User: The target is a putative WD-40 repeat protein from Streptomyces, possibly just one domain of it: MGRQERPLDPGAGPEQRFAFALRKLRSEAGGPTYRAMAQRTPYTVSTLSRAAAGEQLPSLEVTLAYVAACGGDREEWERHWRQTSEEIALRAVEDDDAEPPYQGLARFEPGDHERFFGRDRE

The starting binder is a nanobody, numbered sequentially along its chain: QVQLVESGGSLVQPGGSLRLSCAASGRTEGIAAMGWFRQAPGKEREFVAAINLFDGSTNYADSAKGRFTLSRDNTKNTVYLQMNSLKPDDTAVYYCAASYLLFPTRRESWYDYWGQGTQVTVSS

Predicted structure:
């Protein structure tokens, strides 16, 4: 697994801004590897790495697992996630030329990322 | 790159009022919260107030509640701190800060950009 992530531009939109914040949390936690984090979550290295890649907003569940692995506050990060999600939704409403939201960003295609709904969380 | 410039610091008498301004410039896209911290001589920098630029919600330190009001202009590039009923204990350098984090956090380490500060002195 690579030792460096691609740089983010938090000015490029809410997706990259959210990922930038996740990476800051990880850095403040002492920079644990995604392998080390995955050992403390129900998610794979690939899923955690993609959560902070800035390509799409990760699910709330993946976000909270990432945050817990880094010792972050659940309530603060859930609020941050909800506000980010709302911002993305408002962008789609205000931009009628926009590609339909979530199709390319939230798809569960093989090889793009892994996100497991509810099985390990229930 | 974001630059923050504070203004409005002055000498005032106890009980007086001041309005501080902070103007953000440069690549301000993505800035989600702005706030104010202050540092009195010999003390650590402390949180005063912060505002979520998306929904306008605010967070105030206990020492500021009821006396200070944080607001922003319609362009979201400038925030204002209206300070009323000033006391000698409010004497400090006031710093503007900006964050990509949407909620107005008290945690100094979460602010990505800082201004140079503006001096407020409350003295009879």
């Amino acid at each position: 697994m690579g030792r460096q992530e691609r740089p983010l531009d938090p000015g490029a939109g809410p997706e990259q801004r959210f990922a930038f914040a996740l990476r800051k949390l990880r850095s403040e936690a002492g920079g644990p590897t995604y392998r080390a984090m995955a050992q403390r979550t129900p998610y794979t290295v690939s899923t955690l790495s993609r959560a902070a890649a800035g390509e799409q907003l990760p699910s709330l569940e993946v976000t909270l697992a990432y945050v817990a692995a880094c010792g972050g506050d659940r309530e603060e990060w859930e609020r941050h996630w909800r506000q980010t999600s709302e911002e993305i939704a408002l962008r789609a409403v205000e931009d009628d030329d926009a590609e339909p939201p979530y199709q390319g960003l939230a798809r569960f295609e093989p090889g793009d990322h892994e996100r497991f709904f509810g099985r390990d969380r229930e | 790159q974001v630059q923050l410039v504070e203004s409005g610091g002055s000498l005032v008498q106890p009980g007086g009022s001041l309005r501080l301004s902070c103007a953000a410039s440069g690549r301000t896209e993505g800035i989600a919260a702005m706030g104010w911290f202050r540092q009195a001589p010999g003390k650590e920098r402390e949180f005063v107030a912060a505002i979520n630029l998306f929904d306008g919600s605010t967070n105030y330190a206990d020492s500021a509640k009821g006396r200070f009001t944080l607001s922003r202009d319609n362009t979201k590039n400038t925030v204002y701190l209206q300070m009323n009923s000033l006391k000698p204990d409010d004497t400090a350098v006031y710093y503007c800060a900006a964050s990509y984090l949407l909620f107005p956090t008290r945690r100094e380490s979460w602010y990505d950009y800082w201004g140079q500060g503006t001096q407020v002195t409350v003295s009879s």

Expert: All structures and binding changes here are computed predictions, and none is confirmed by measurement.

User: Rate L101->F together with F103->Y as a modification to the binder's binding.

Expert: Highly beneficial, the predictions say. Both sit in CDR3. L101 rests against the target's H80, while F101 reaches W77 as well, plausibly because a flat ring suits those aromatic neighbours. F103 lies against the target's E76 and H80, and Y103 against E76 and R79, charged surroundings that may welcome a hydroxyl. This candidate cannot divide the credit between the swaps, and both carry forward.

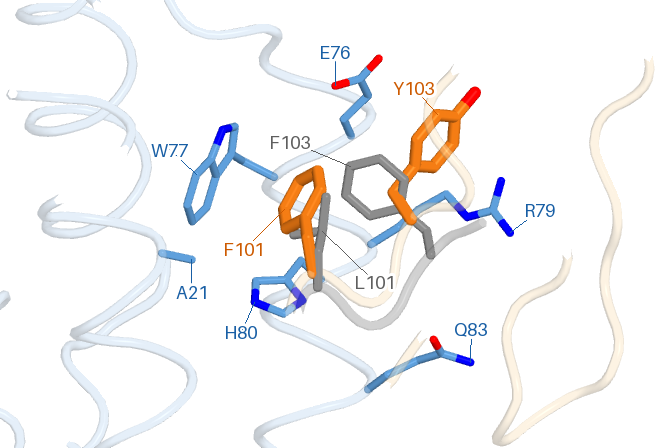
L101->F and F103->Y near the target's E76, W77, R79 and H80, with old side chains gray, new ones orange and target residues blue. These views use one predicted model apiece and draw its polar contacts as dashes; the text goes by what most predictions agree on, which may be fewer bonds.

User: How does G30->Q look for binding?

Expert: Poor; predicted binding deteriorates sharply. G30, in CDR1, just grazes the target's P10, G11 and R17, and with glutamine there is no reliable model of the complex. The loop may need glycine's small size or unusual backbone freedom, so G30 stays.

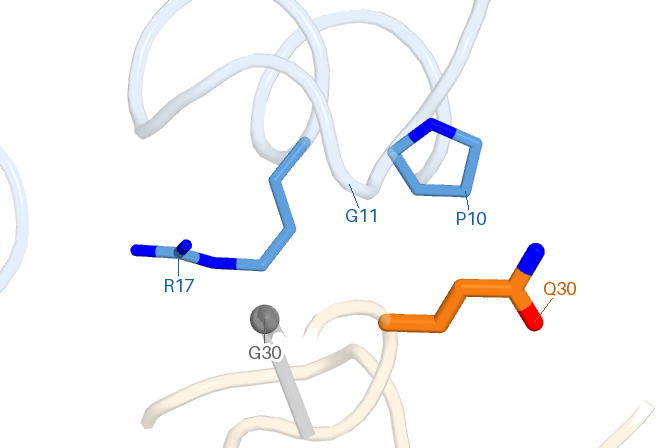
G30->Q beside the target's P10, G11 and R17.

User: Determine whether the Y100->F candidate retains, exceeds, or falls short of the binding of the best design so far.

Expert: It is predicted to fall far short. In CDR3, either ring nestles against the target's P10, R17 and F20, so the contacts don't explain the drop. Only the hydroxyl is removed, which suggests it matters to the interface or the loop's shape. Y100 is kept.

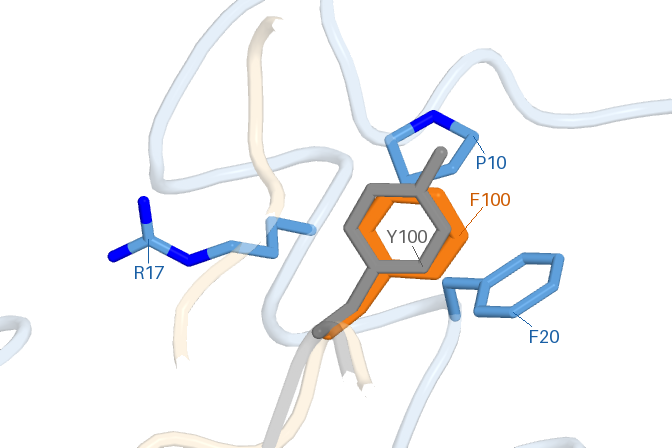
Y100->F with the target's P10, R17 and F20.

User: Rate the pair F54->Q and F101->T.

Expert: Very harmful, going by the prediction. F54, in CDR2, leans on the target's R17, and F101 on W77 and H80. With both rings replaced by smaller polar groups, the binder cannot be placed with confidence. Lost aromatic contact is a plausible cause, but neither swap can be blamed alone, and neither is adopted.

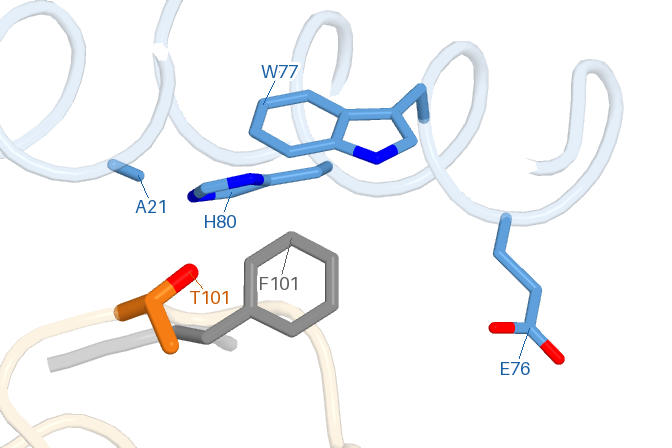
F101->T near the target's E76, W77 and H80.

User: How does S109->E look?

Expert: Poor, with much weaker binding expected. S109, in CDR3, hydrogen bonds to the target's E28 and, through the backbone, to K24. Glutamate keeps only the backbone bond, and the binder's W110 also loses a hydrogen bond to E28. A negative charge next to that acidic residue probably causes repulsion, so serine remains.

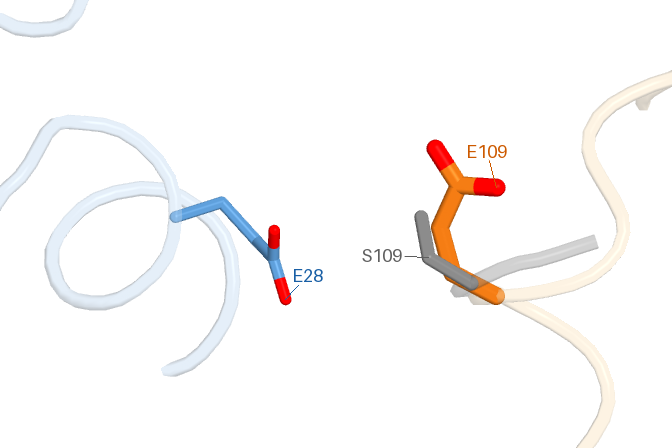
S109->E and the target's E28.

User: Does Y100->R retain, exceed, or fall short of the binding of the best design so far?

Expert: It falls well short in the prediction and is discarded. Tyrosine's fit against the target's P10, R17 and F20 gives way to an uncertain binding arrangement. Arginine removes the ring and would bring a positive charge near R17, and either could hurt.

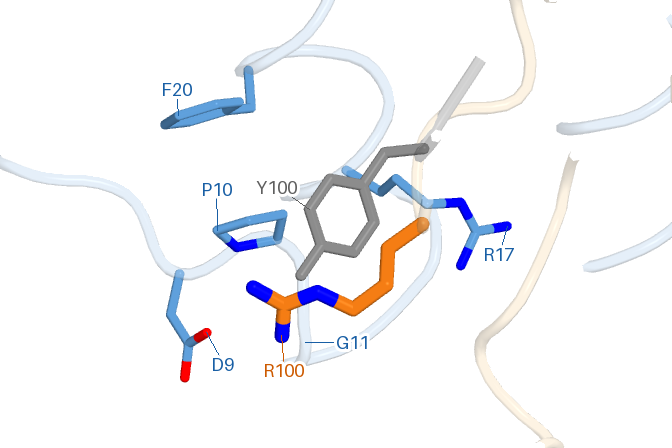
Y100->R among the target's D9, P10, R17 and F20.

User: Rate G30->W combined with F101->I.

Expert: Strongly harmful, by the computation. No dependable complex emerges to replace G30's light touch on the target's P10, G11 and R17, or F101's contact with W77 and H80. Tryptophan may crowd CDR1, and branched isoleucine may imitate a flat ring badly, though their effects can't be separated. Both are dropped.

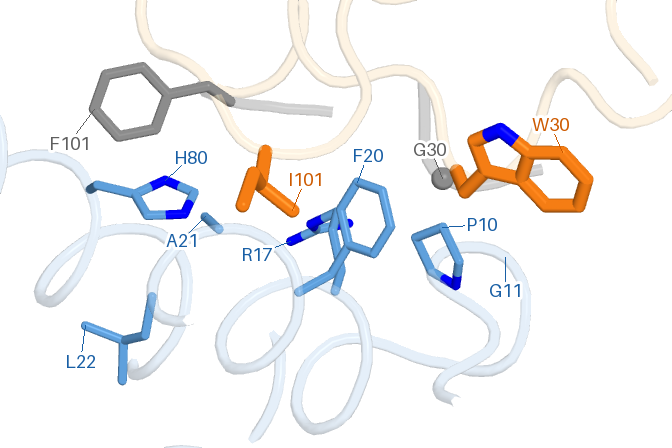
G30->W and F101->I overlaid on the earlier design's pose, near the target's P10, G11, R17 and H80.

User: How does W110->Q look for binding?

Expert: Promising: predicted binding improves. W110, in CDR3, presses against the target's A21, K24, L25, E28 and W77 and hydrogen bonds to E28, whereas glutamine only brushes A21, K24 and W77. Elsewhere, however, the binder's T105 gains a hydrogen bond to the target's E76, and its R107 gains a salt bridge to D73. Shedding bulk may let the loop settle toward those acidic residues. Q110 joins the best design so far.

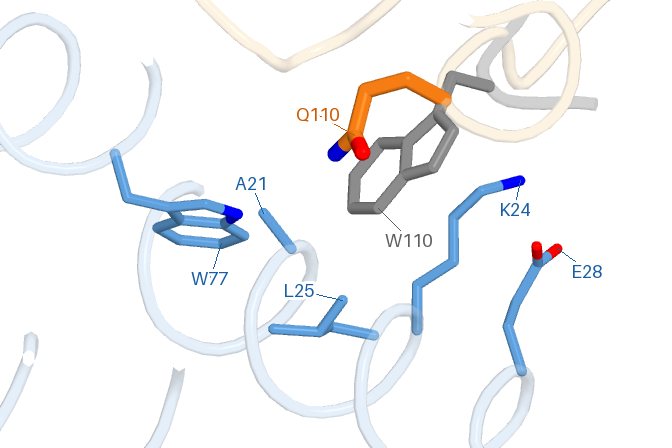
W110->Q with the target's A21, K24, L25, E28 and W77.

User: With Q110 in place, does G30->Q retain, exceed, or fall short of that design's binding?

Expert: It falls far short, as modelled. Glycine still skims the target's P10, G11 and R17, and glutamine again leaves the binder's placement unresolved. The CDR3 change apparently does nothing to ease the constraint on CDR1, so glycine stays.

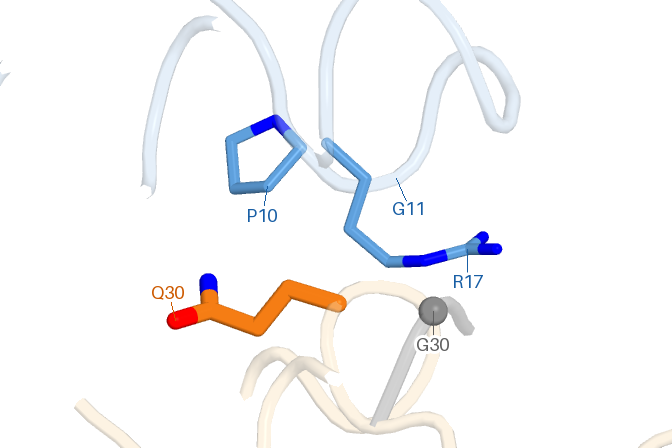
G30->Q near the target's P10, G11 and R17.

User: Rate F54->S as a modification.

Expert: Beneficial, according to the prediction. In the best design so far, F54 makes only glancing contact with the target's R17 and E87, and serine makes similarly faint contact with Q83. No new bond explains the gain. Perhaps a small polar group suits this charged edge better than a greasy ring with little to rest on. S54 carries forward.

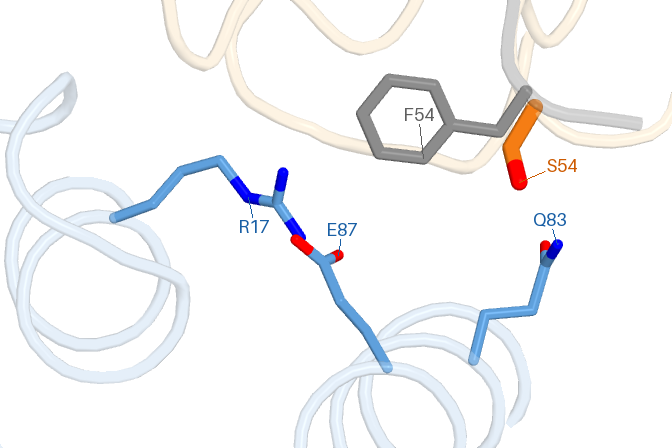
F54->S with the target's R17, Q83 and E87.

User: How does Y100->Q look?

Expert: Poor; computed binding drops steeply, and no trustworthy pose is found. Glutamine can form hydrogen bonds but lacks the broad face that tyrosine presents to the target's P10, R17 and F20. Polarity alone seems insufficient, and Y100 remains.

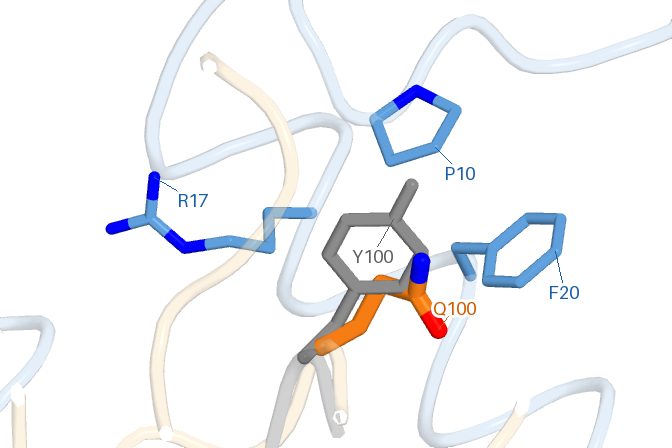
Y100->Q beside the target's P10, R17 and F20.

User: Determine whether Y103->F retains, exceeds, or falls short of the binding of the best design so far.

Expert: It is expected to fall short. Both rings lie against the target's E76 and R79, so the contacts reveal no cause. Still, this reversal isolates one of the first candidate's swaps and suggests that the hydroxyl helps beside those charged residues. Y103 is kept.

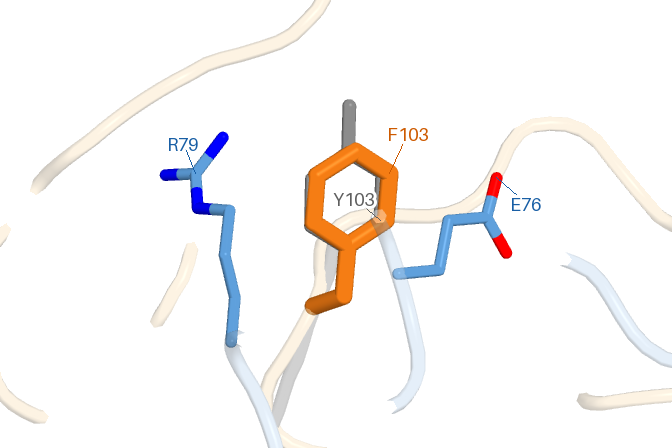
Y103->F with the target's E76 and R79.

User: Rate D112->Y.

Expert: Very harmful, in the predictions. D112, in CDR3, sits against the target's K24 and forms a salt bridge with it. Tyrosine removes the negative charge and adds bulk, and the complex can no longer be modelled convincingly. That charge pair is probably an anchor, and aspartate stays.

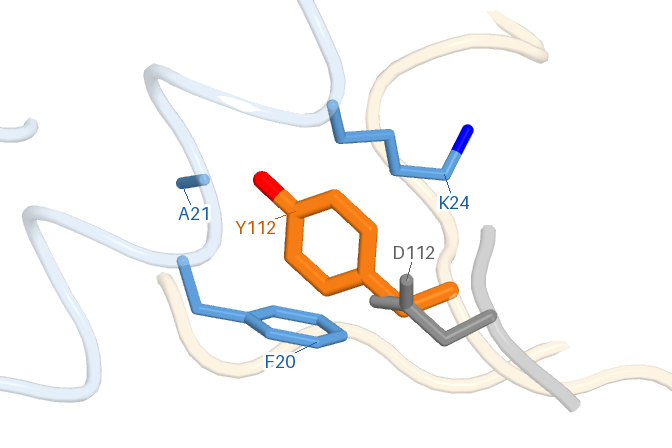
D112->Y near the target's F20, A21 and K24.

User: How does F101->L look for binding?

Expert: Poor; predicted binding is much weaker. F101 now lies against the target's E76, W77 and H80, while leucine yields no credible docked structure. The starting design does have a modelled pose with leucine, but in the current sequence the ring appears important, so it is retained.

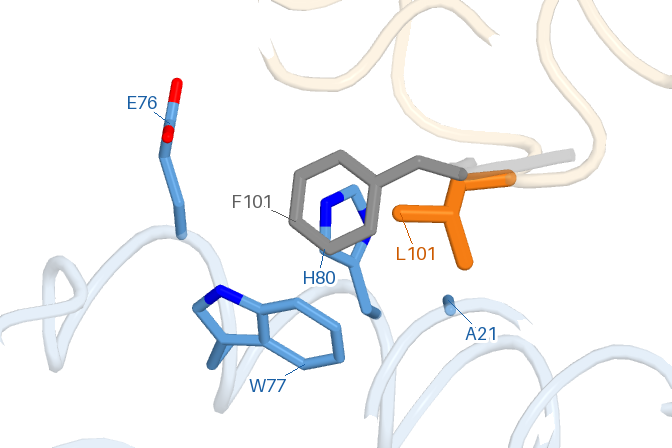
F101->L with the target's E76, W77 and H80.

User: Does R107->Y with Y111->E retain, exceed, or fall short of the binding of the best design so far?

Expert: The pair is predicted to fall far short, with no clear binding mode. Both sit in CDR3, where R107 forms salt bridges with the target's D73 and E76, and Y111 only just reaches K24. Losing the bridges could be costly, but replacing Y111 might also disturb the loop. The cause is unsettled, and neither swap is kept.

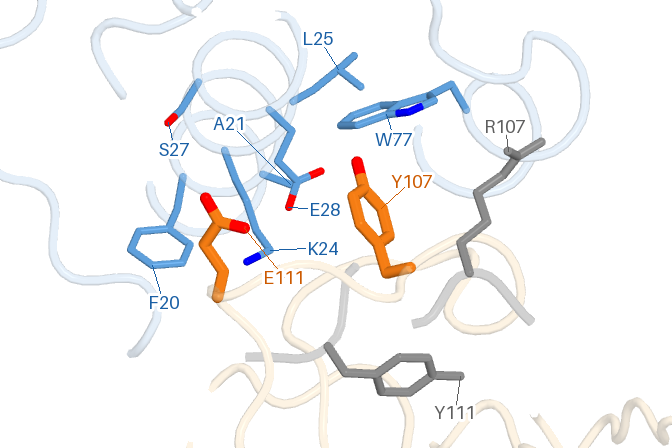
R107->Y and Y111->E overlaid on the earlier design's pose, with the target's F20, K24, E28 and W77.

User: Rate Y100->N together with R107->H.

Expert: Very harmful by prediction, with the binder's position left in doubt. Asparagine lacks the ring that meets the target's P10, R17 and F20. Histidine is shorter than arginine and mostly uncharged, so it is unlikely to bridge D73 and E76. Either swap could be responsible, and both are set aside.

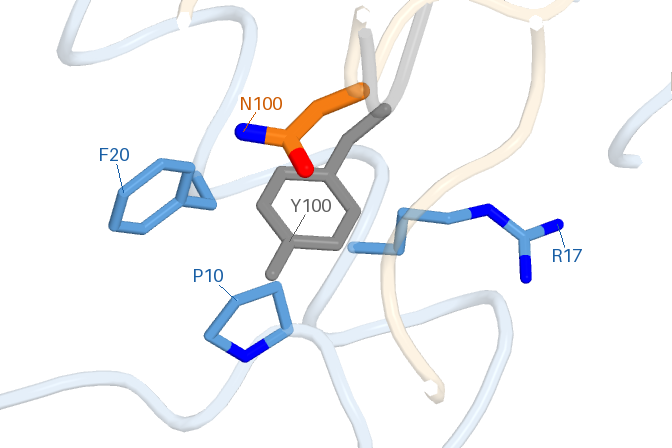
Y100->N near the target's P10, R17 and F20.

User: How does G30->V look?

Expert: Poor; expected binding falls heavily, and no convincing complex forms in the model. Valine, though compact and nonpolar, fares badly just as glutamine does. That points to space or backbone shape beside the target's P10, G11 and R17, more than to polarity. G30 is kept.

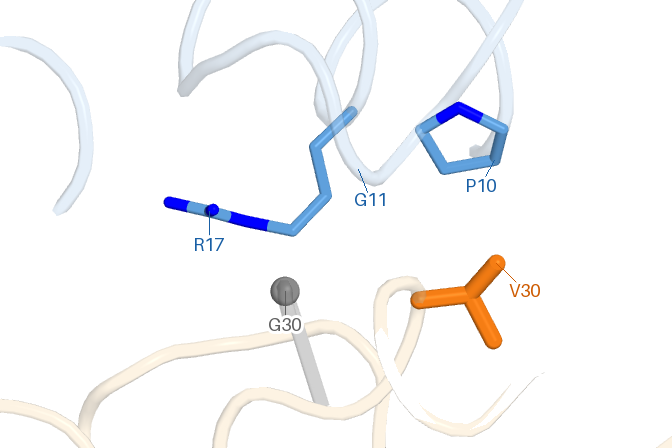
G30->V with the target's P10, G11 and R17.

User: Determine whether F101->A retains, exceeds, or falls short of the binding of the best design so far.

Expert: It falls far short in the computation and gives no reliable pose. Alanine's methyl group presumably cannot span the surface that phenylalanine covers on the target's E76, W77 and H80. This agrees with the leucine result, and F101 stays.

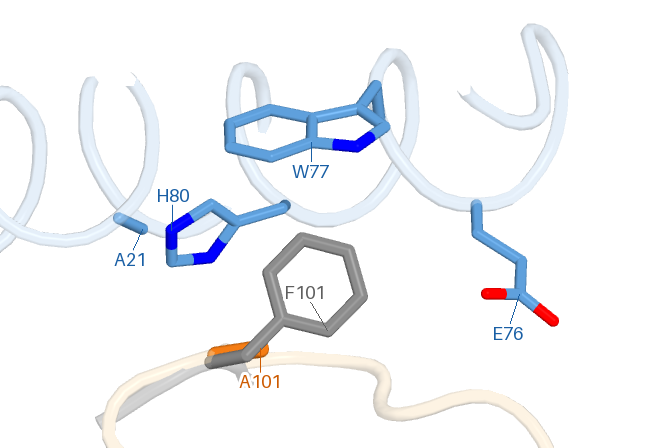
F101->A overlaid on the earlier design's pose, near the target's E76, W77 and H80.

User: Which design is best overall, and what does this target want from a binder?

Expert: The best combines F54->S, L101->F, F103->Y and W110->Q. It is predicted to bind far better than the start, and its interface is modelled with confidence: QVQLVESGGSLVQPGGSLRLSCAASGRTEGIAAMGWFRQAPGKEREFVAAINLSDGSTNYADSAKGRFTLSRDNTKNTVYLQMNSLKPDDTAVYYCAASYFLYPTRRESQYDYWGQGTQVTVSS

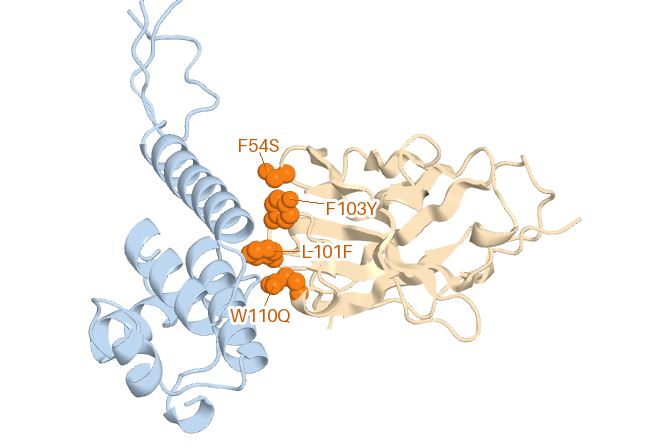
The whole final complex, with the target pale blue, the binder pale orange and side chains that differ from the start as orange spheres.

The predictions favor an interface carried by CDR3 against a mostly helical surface. Its aromatic positions are selective: tyrosine at 100 against the target's P10, R17 and F20, phenylalanine at 101 against E76, W77 and H80, and tyrosine at 103 against E76 and R79.

Around them, the models favor complementary charges, with the binder's D112 meeting the target's K24 and its R107 meeting D73 and E76, although R107 is never swapped alone. Hydrogen bonds link the binder's T105 to E76, and its N52 and D55 to Q83, while L102 and S109 make backbone bonds to H80 and K24. Of these, only S109 is varied.

Smaller polar residues are favored over the original aromatics at binder positions 54 and 110, so more contact at one position need not mean better predicted binding. The predictions argue against adding a side chain at G30, placing an acid at 109 near the target's E28, trading away the charge at 112, losing the ring at 100 or 101, or removing the hydroxyl at 100 or 103.